Student: What chemical problem does this site on phosphoglycolate phosphatase from Xanthomonas pose for a minibinder?

The target: MRRYDLVIFDFDGTLADSFPWFLDTINDVADAFGFRRFEPERLQEIRSLSARELMARSGIRWWRVPAVARRMRALMAAQIERIALFDGVAELLDALARDGVQLALVTSNSRDNVERVLGAELTARFRHIGCGAAVLGKRRKLRAARKACRVPATRALCVGDEIRDADAARKAGIAFAGVGWGYTLPAALQPHTPLPLLQHPADLWDLLGLPSPA

The starting binder: MSEEELRELKEMIERNLEEYLRELLEILSRLDRREVRRKVKEELKEAKASFRFFFEFYGDDFDDEDEIEKFKEFLKKSLKDFIRELYRKIRERR

A model of the two together, with the target as the first chain:
């Protein structure tokens, strides 16, 4: 018997390897909007911070954040061919769906970007896709995904790469598994979850109590 | 969220809105009457979006949805006060 019936994934930094694109893009946007550039030599420090700490450090005015987010999503759409899924993710999603695990996605990214990166076949594997800003906090999007999939909180797992994913899952009463390959450094993320970080997408099988596919 | 943390957050919002007003009025001072009207409409749309986007970063710091809803009323009042002051200042400069 598997441990969870539903897995709710974040997208950027969890399923999609979008961080190299982000690093190549964010500073042009910072210049255009007048907030502090990301310094590549401080990448380790930056990757240890929460989203709120990064916001504060960047000096971005919060009333500009929607425009910055729209600009970043539009730039990603224009360069979508640069965004690929992490190795092993497509196989994982396909195998989980075949095994009867429900899949949901919760992301601040646009639906169009998500669907273009996943492609039609993988997109169809998801029971629920919640895109766009978390207007009532990410915990609410997680609860909505769980309710749409009709799974009790004790049978749902959230998988993400940022501290705020862990915090949102905890507040939603949903277990959280952090990934070690995403945006947040493993050392910064691990203290926010009792579960060991996943080192590869295939590690999720053991966590679910499922035999690993070949 | 503690009462102290909530008070600090409200004060941060108020300071940011005062700063935003100052910056927006500076921009508007360089525009003609038709451009001012267009720019104000754009900025008010962005301000409303910013209040919705606020919970992207702070929504999970609140203990429950009732606390969030009370804070939303504070934000609505703050936006109304911002709009009132913006139009008052535009009228004064004409």
């Amino acid at each position: 018997m598997r441990r969870y019936d539903l897995v709710i994934f974040d997208f950027d930094g969890t399923l999609a390897d979008s961080f190299p694109w982000f690093l190549d893009t964010i500073n042009d946007v910072a210049d255009a909007f007048g907030f502090r550039r990301f310094e590549p030599e401080r990448l380790q420090e930056i990757r240890s911070l929460s989203a709120r700490e990064l916001m504060a450090r960047s000096g971005i005015r919060w009333w500009r954040v929607p425009a910055v987010a729209r600009r970043m999503r539009a730039l990603m759409a224009a360069q979508i061919e640069r965004i690929a899924l992490f190795d092993g993710v497509a196989e994982l999603l396909d195998a989980l769906a075949r095994d009867g695990v429900q899949l949901a996605l919760v992301t601040s990214n646009s639906r169009d970007n998500v669907e273009r990166v996943l492609g039609a076949e993988l997109t169809a594997r998801f029971r629920h896709i919640g895109c766009g800003a978390a207007v009532l906090g990410k915990r609410r999007k997680l609860r909505a995904a769980r309710k749409a999939c009709r799974v009790p909180a004790t049978r749902a797992l959230c998988v993400g790469d940022e501290i705020r994913d862990a915090d949102a899952a905890r507040k939603a009463g949903i277990a959280f598994a952090g990934v070690g390959w995403g945006y947040t450094l493993p050392a910064a993320l691990q203290p926010h979850t009792p579960l060991p970080l996943l080192q590869h997408p295939a590690d999720l099988w053991d966590l679910l109590g499922l035999p690993s596919p070949a | 969220m503690s009462e102290e943390e909530l008070r600090e957050l409200k004060e941060m919002i108020e300071r940011n809105l005062e700063e935003y007003l100052r910056e927006l009025l500076e921009i508007l001072s360089r525009l003609d009457r038709r451009e001012v009207r267009r720019k104000v409409k754009e900025e008010l749309k962005e301000a409303k979006a910013s209040f919705r986007f606020f919970f992207e970063f702070y929504g999970d710091d609140f203990d429950d949805e009732d606390e969030i809803e009370k804070f939303k009323e504070f934000l609505k009042k703050s936006l109304k006060d911002f709009i009132r002051e913006l139009y008052r200042k535009i009228r004064e400069r004409r």

Tutor: It mixes two kinds of surface. The target's Trp62, Trp63, Val65 and Pro66 offer nonpolar faces to cover, while arginines and lysines, including Arg52, Arg64, Arg139 and Lys171, carry positive charge. A binder has to bury the first kind without stranding the second. All structures here are computed, and each effect comes from a model's rating of the interface, with nothing measured.

Student: How does the candidate with the binder's Gly59 to Val fare?

Tutor: It scores above the starting design and becomes the current lead. Gly59, in the second helix, only grazes the target's Arg139, whereas Val59 hydrogen-bonds to it through the backbone. The binder's Glu56 and Asp63 also gain salt bridges to the target's Lys141 and Lys171. Since valine's side chain makes none of these bonds, it may help by restraining a flexible stretch of backbone.

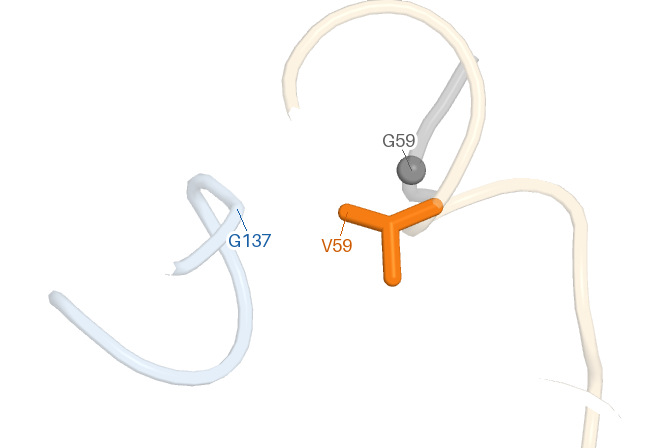
Gly59 to Val near the target's Gly137, with the old residue in gray, the new one in orange and the target in blue. In every panel, a dashed line is a polar contact in that particular model; the text goes by what most predictions agree on, which may be fewer bonds.

Student: What about Tyr20 to Asn, in the binder's first helix?

Tutor: That brings a large predicted loss. Both residues touch the target's Trp63, but a small polar amide is probably a poor replacement for a broad ring against tryptophan. The binder also loses Asn16's hydrogen bond to Trp62, Glu19's contact with Trp63 and Phe55's with Val135. Tyr20 stays.

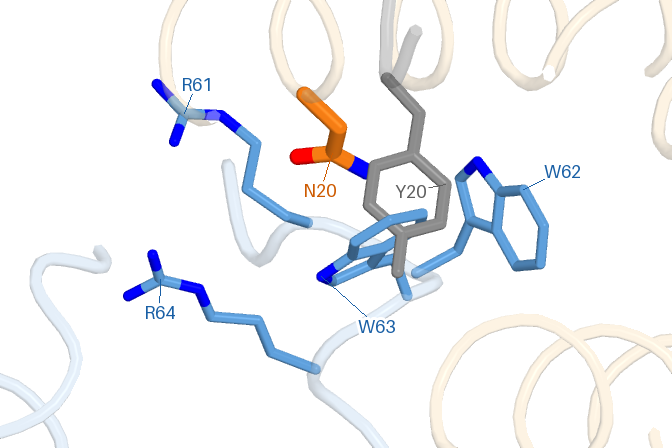
Tyr20 to Asn beside the target's Arg61, Trp62, Trp63 and Arg64.

Student: And Asp60 to Glu, in the second helix?

Tutor: It scores level with the current lead, so Asp60 remains. Either acid forms a salt bridge with the target's Arg139 and hydrogen-bonds to the backbone of Lys138 and Arg139. Glutamate also reaches Ala168, to no evident benefit.

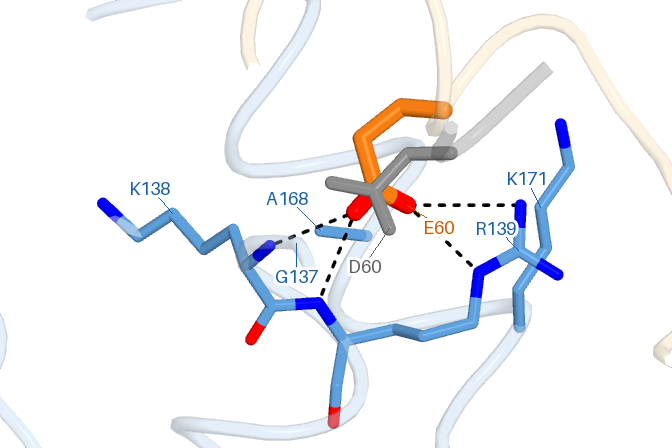
Asp60 to Glu among the target's Lys138, Arg139, Ala168 and Lys171.

Student: What happens with Glu43 to Tyr, earlier in that helix?

Tutor: This candidate scores below the current lead and is dropped. Glu43 forms a salt bridge with the target's Arg64, while tyrosine finds no stable contact with the target. The missing charge pair is the likely cost.

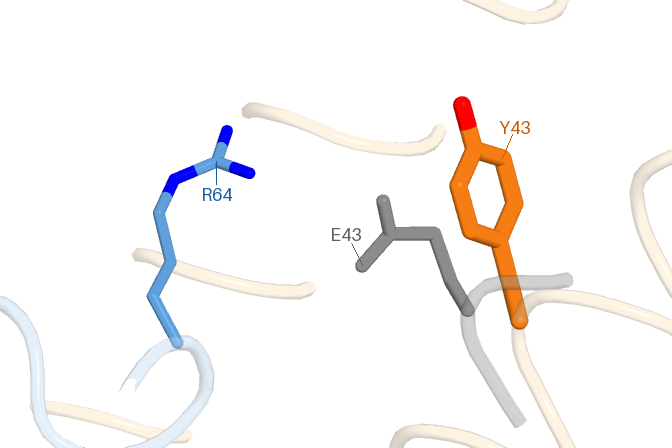
Glu43 to Tyr near the target's Arg64.

Student: Suppose the substitution is Tyr20 to Ala?

Tutor: The result is a predicted loss, though smaller than with asparagine. Alanine still touches the target's Trp63, but the binder's Asn16 and Glu19 lose the same contacts as before, despite new packing by Phe54 and Glu56. Both replacements suggest that tyrosine's broad surface matters, so it is kept. Alanine may do less harm because it suits a helix and puts no polar group against the ring.

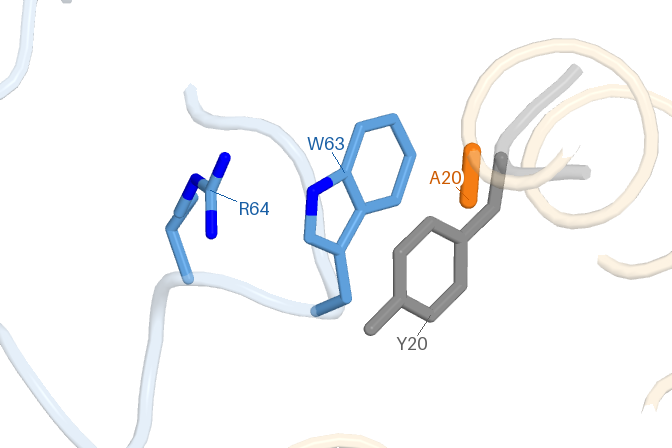
Tyr20 to Ala beside the target's Trp63 and Arg64.

Student: How about Tyr58 to His, in the second helix?

Tutor: The prediction hardly moves. Tyrosine rests against the target's Arg52, and histidine hydrogen-bonds to it instead. One interaction seems to stand in for the other, and the current lead keeps Tyr58.

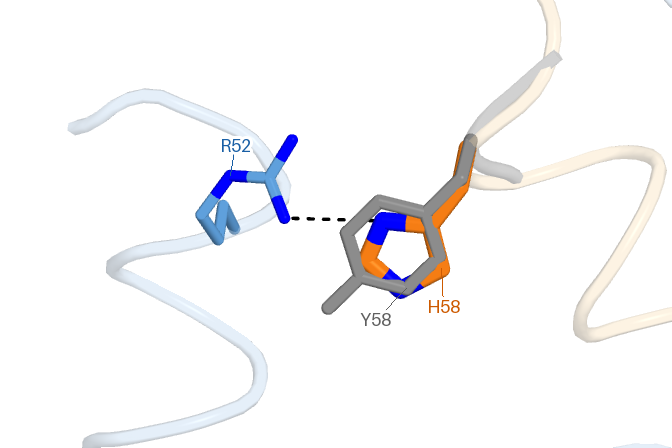
Tyr58 to His next to the target's Arg52.

Student: What does Phe54 to Tyr do in the same helix?

Tutor: There is no clear predicted gain or loss, and Phe54 stays. Tyrosine keeps phenylalanine's contact with the target's Trp62, adds a hydrogen bond to that residue's backbone and touches Met55. The binder's Ile13 and Phe53 gain contacts, but Asn16, Ala49 and Ser50 lose some, so the changes may cancel.

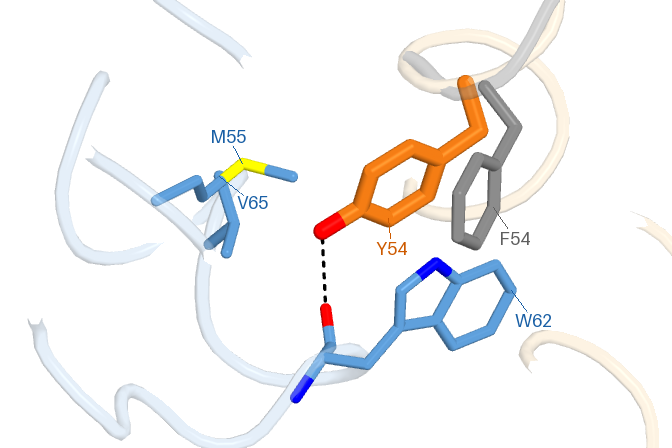
Phe54 to Tyr with the target's Met55, Trp62 and Val65.

Student: And Glu23 to Tyr, in the first helix?

Tutor: It scores about the same as the current lead and is not adopted. A salt bridge with the target's Arg61 gives way to packing against Trp63. Unlike at position 43, tyrosine finds a partner here, which may offset the lost charge pair.

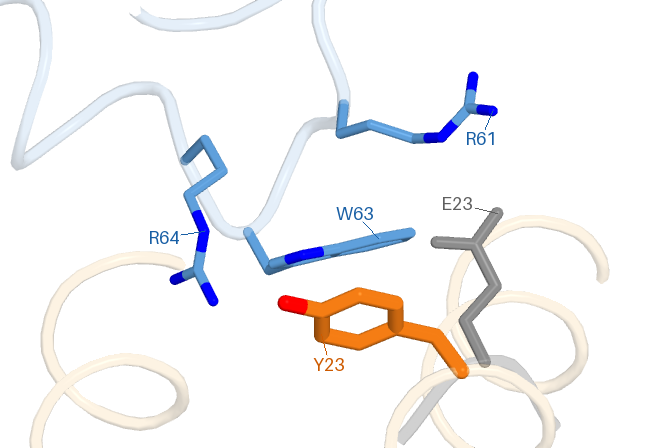
Glu23 to Tyr near the target's Arg61, Trp63 and Arg64.

Student: What comes of Glu19 to Asp, one turn back?

Tutor: The outcome is essentially unchanged, so Glu19 remains. Both acids lie against the target's Trp63, and that contact apparently tolerates a shorter side chain.

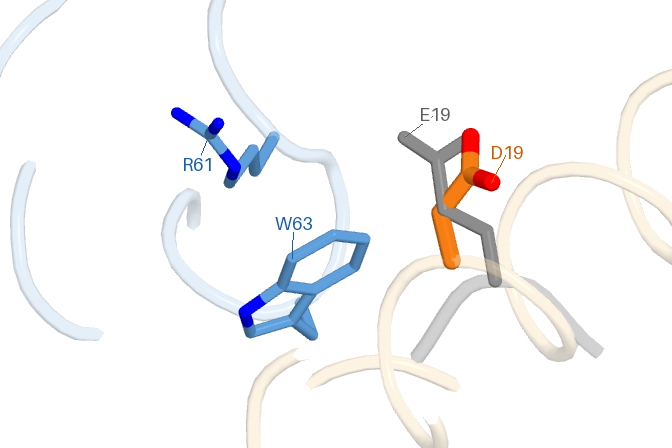
Glu19 to Asp beside the target's Arg61 and Trp63.

Student: What about Glu19 to Leu?

Tutor: That also scores level with the current lead and is left aside. Leucine keeps the contact with the target's Trp63 and adds one with Arg61. Neither charge nor extra nonpolar surface seems decisive here.

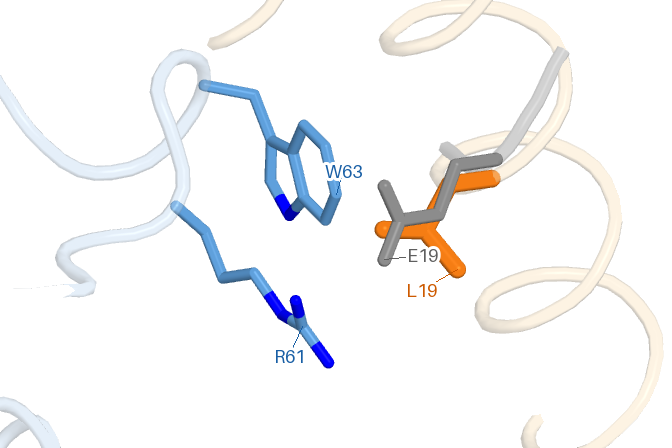
Glu19 to Leu beside the target's Arg61 and Trp63.

Student: How does Val59 to Leu compare?

Tutor: It scores below the current lead, so valine stays. Leucine leans on the target's Arg140, but the backbone hydrogen bond to Arg139 disappears. Contacts shift elsewhere too, with the binder's Phe55 leaving the target's Val135 and Glu56 moving against it. With valine ahead of both glycine and leucine, a compact branched side chain may position this segment best.

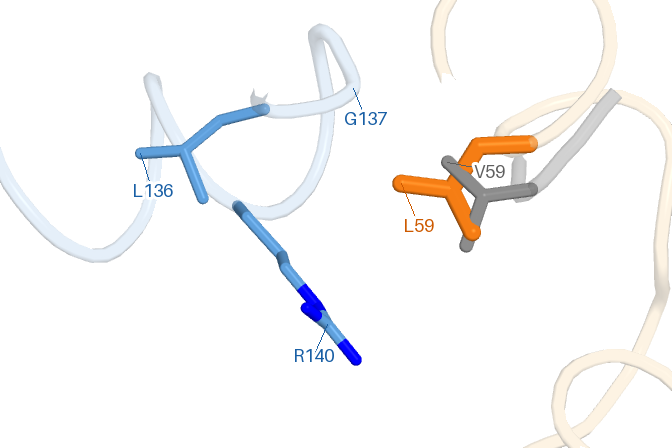
Val59 to Leu near the target's Leu136, Gly137 and Arg140.

Student: What about Asn16 to Val, in the first helix?

Tutor: This gives a predicted gain, and the candidate becomes the current lead, carrying Val16 and Val59. Asparagine touches and hydrogen-bonds to the target's Trp62, while valine nestles against both Trp62 and Trp63. The binder's Met12, Glu23 and Phe53 gain tryptophan contacts as Leu17 and Ser50 lose some. Nonpolar cover for both rings appears to be worth more than the hydrogen bond.

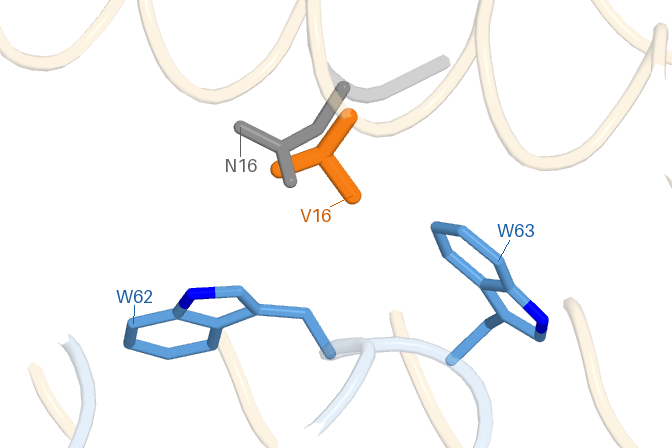
Asn16 to Val against the target's Trp62 and Trp63.

Student: And Glu43 to Met?

Tutor: A predicted loss follows, and Glu43 is retained. Like tyrosine, methionine gives up the salt bridge with the target's Arg64 and makes no lasting contact in return. A flexible chain and a ring both fall short, which points to the negative charge as what counts.

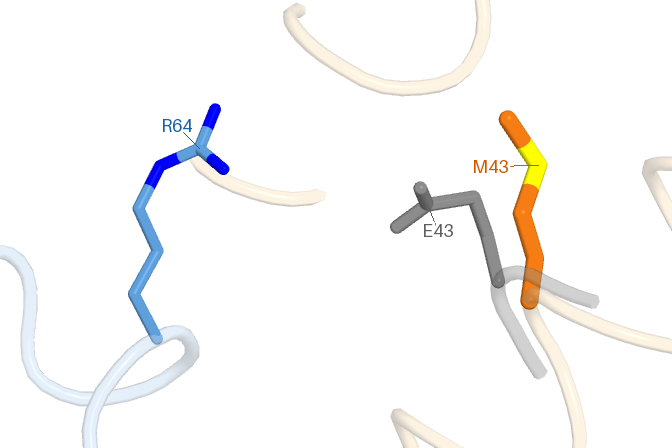
Glu43 to Met near the target's Arg64.

Student: What does Glu65 to Asp do, in the binder's third helix?

Tutor: It makes no appreciable difference, and Glu65 stays. Glutamate forms salt bridges with the target's Arg140 and Arg143, whereas aspartate only brushes Arg140. The binder's Lys72 also ceases to sit near Arg140, and relief of that repulsion could compensate, though the contacts don't settle it.

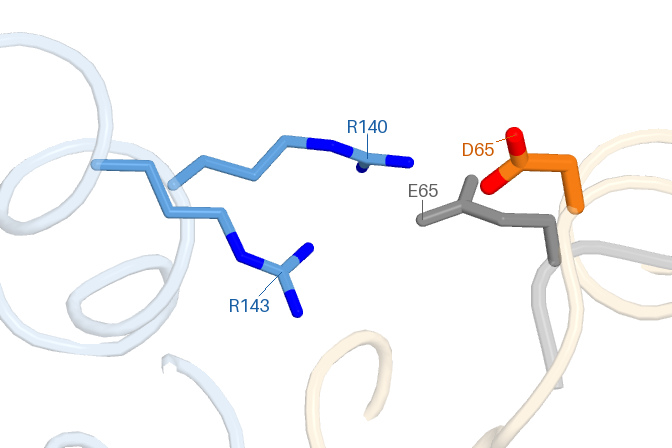
Glu65 to Asp near the target's Arg140 and Arg143.

Student: How does Glu19 to Asp fare with Val16 in place?

Tutor: Again it scores on a par with the current lead and is not kept. Either acid touches the target's Trp63, so the tolerance at this position survives the change one turn away.

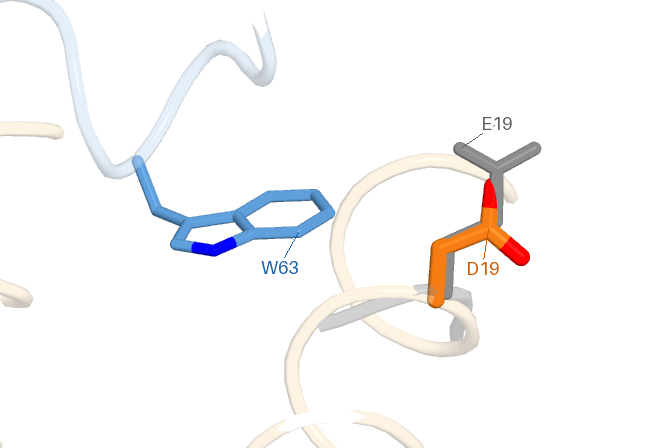
Glu19 to Asp next to the target's Trp63.

Student: What about Ser50 to Thr, in the second helix?

Tutor: It scores above the current lead and takes its place, with Thr50 joining Val16 and Val59. Serine hydrogen-bonds to the backbone of the target's Trp63, while threonine packs against that residue instead. Its extra methyl group plausibly supplies nonpolar contact, echoing the exchange at position 16.

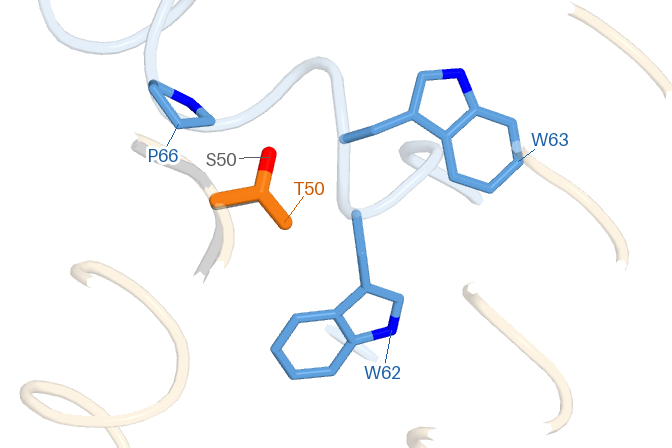
Ser50 to Thr among the target's Trp62, Trp63 and Pro66.

Student: And Asp60 to Glu in this background?

Tutor: The prediction stays flat, and Asp60 is kept. Glutamate preserves the salt bridge with the target's Arg139 and the hydrogen bonds to Lys138, Arg139 and Lys171, while trading contact with Gly137 for Ala168. The binder's Phe55 and Glu56 pick up contacts on that target loop without improving the outcome. Either length of acid seems to fit.

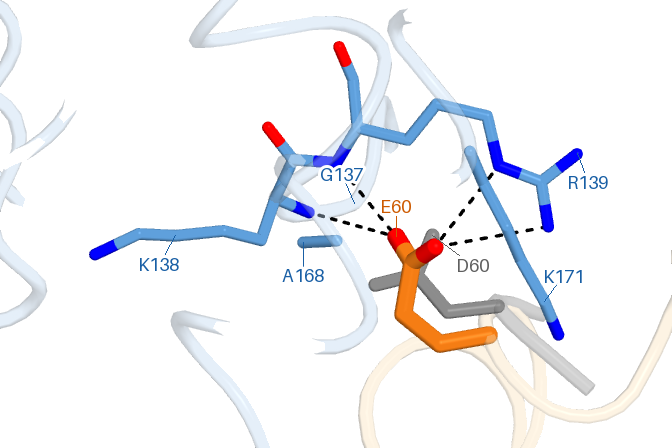
Asp60 to Glu among the target's Gly137, Lys138, Arg139, Ala168 and Lys171.

Student: Which design comes out best overall?

Tutor: The one combining Gly59 to Val, Asn16 to Val and Ser50 to Thr. It scores far above the starting design, and its interface is predicted with confidence.

Its sequence: MSEEELRELKEMIERVLEEYLRELLEILSRLDRREVRRKVKEELKEAKATFRFFFEFYVDDFDDEDEIEKFKEFLKKSLKDFIRELYRKIRERR

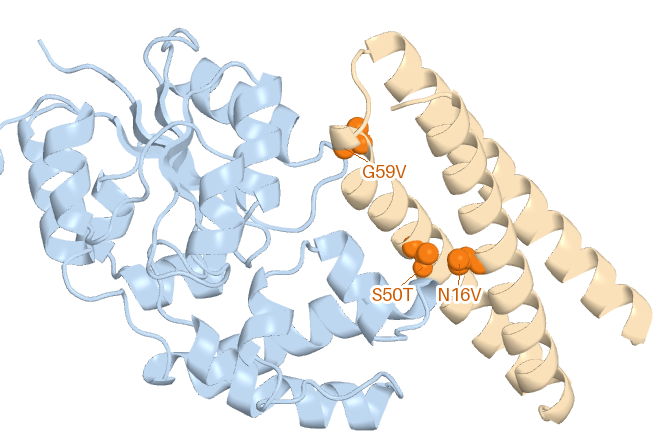
The final complex, with the target in pale blue, the binder in pale orange and the side chains that differ from the start as orange spheres.

Student: So what does this target want from a binder?

Tutor: The predictions favor nonpolar cover over its Trp62 and Trp63. On the binder, that means a broad ring at Tyr20 and small branched side chains at Val16 and Thr50, even at the price of hydrogen bonds. Phe53, Phe54, Phe57 and Tyr58 extend the modelled packing across the target's Trp62, Val65, Met55 and Arg52, although no substitution tests whether rings are required there.

Around that patch, the predictions favor acids facing the target's arginines. The clearest case is the binder's Glu43 opposite Arg64. Position 60 takes either acid against Arg139, and compact valine is preferred beside it at position 59. Binder positions 19, 23, 54, 58 and 65 tolerate the replacements tried.

What the predictions disfavor is shrinking Tyr20, especially to polar asparagine, replacing Glu43 with an uncharged residue, and having glycine or leucine at position 59.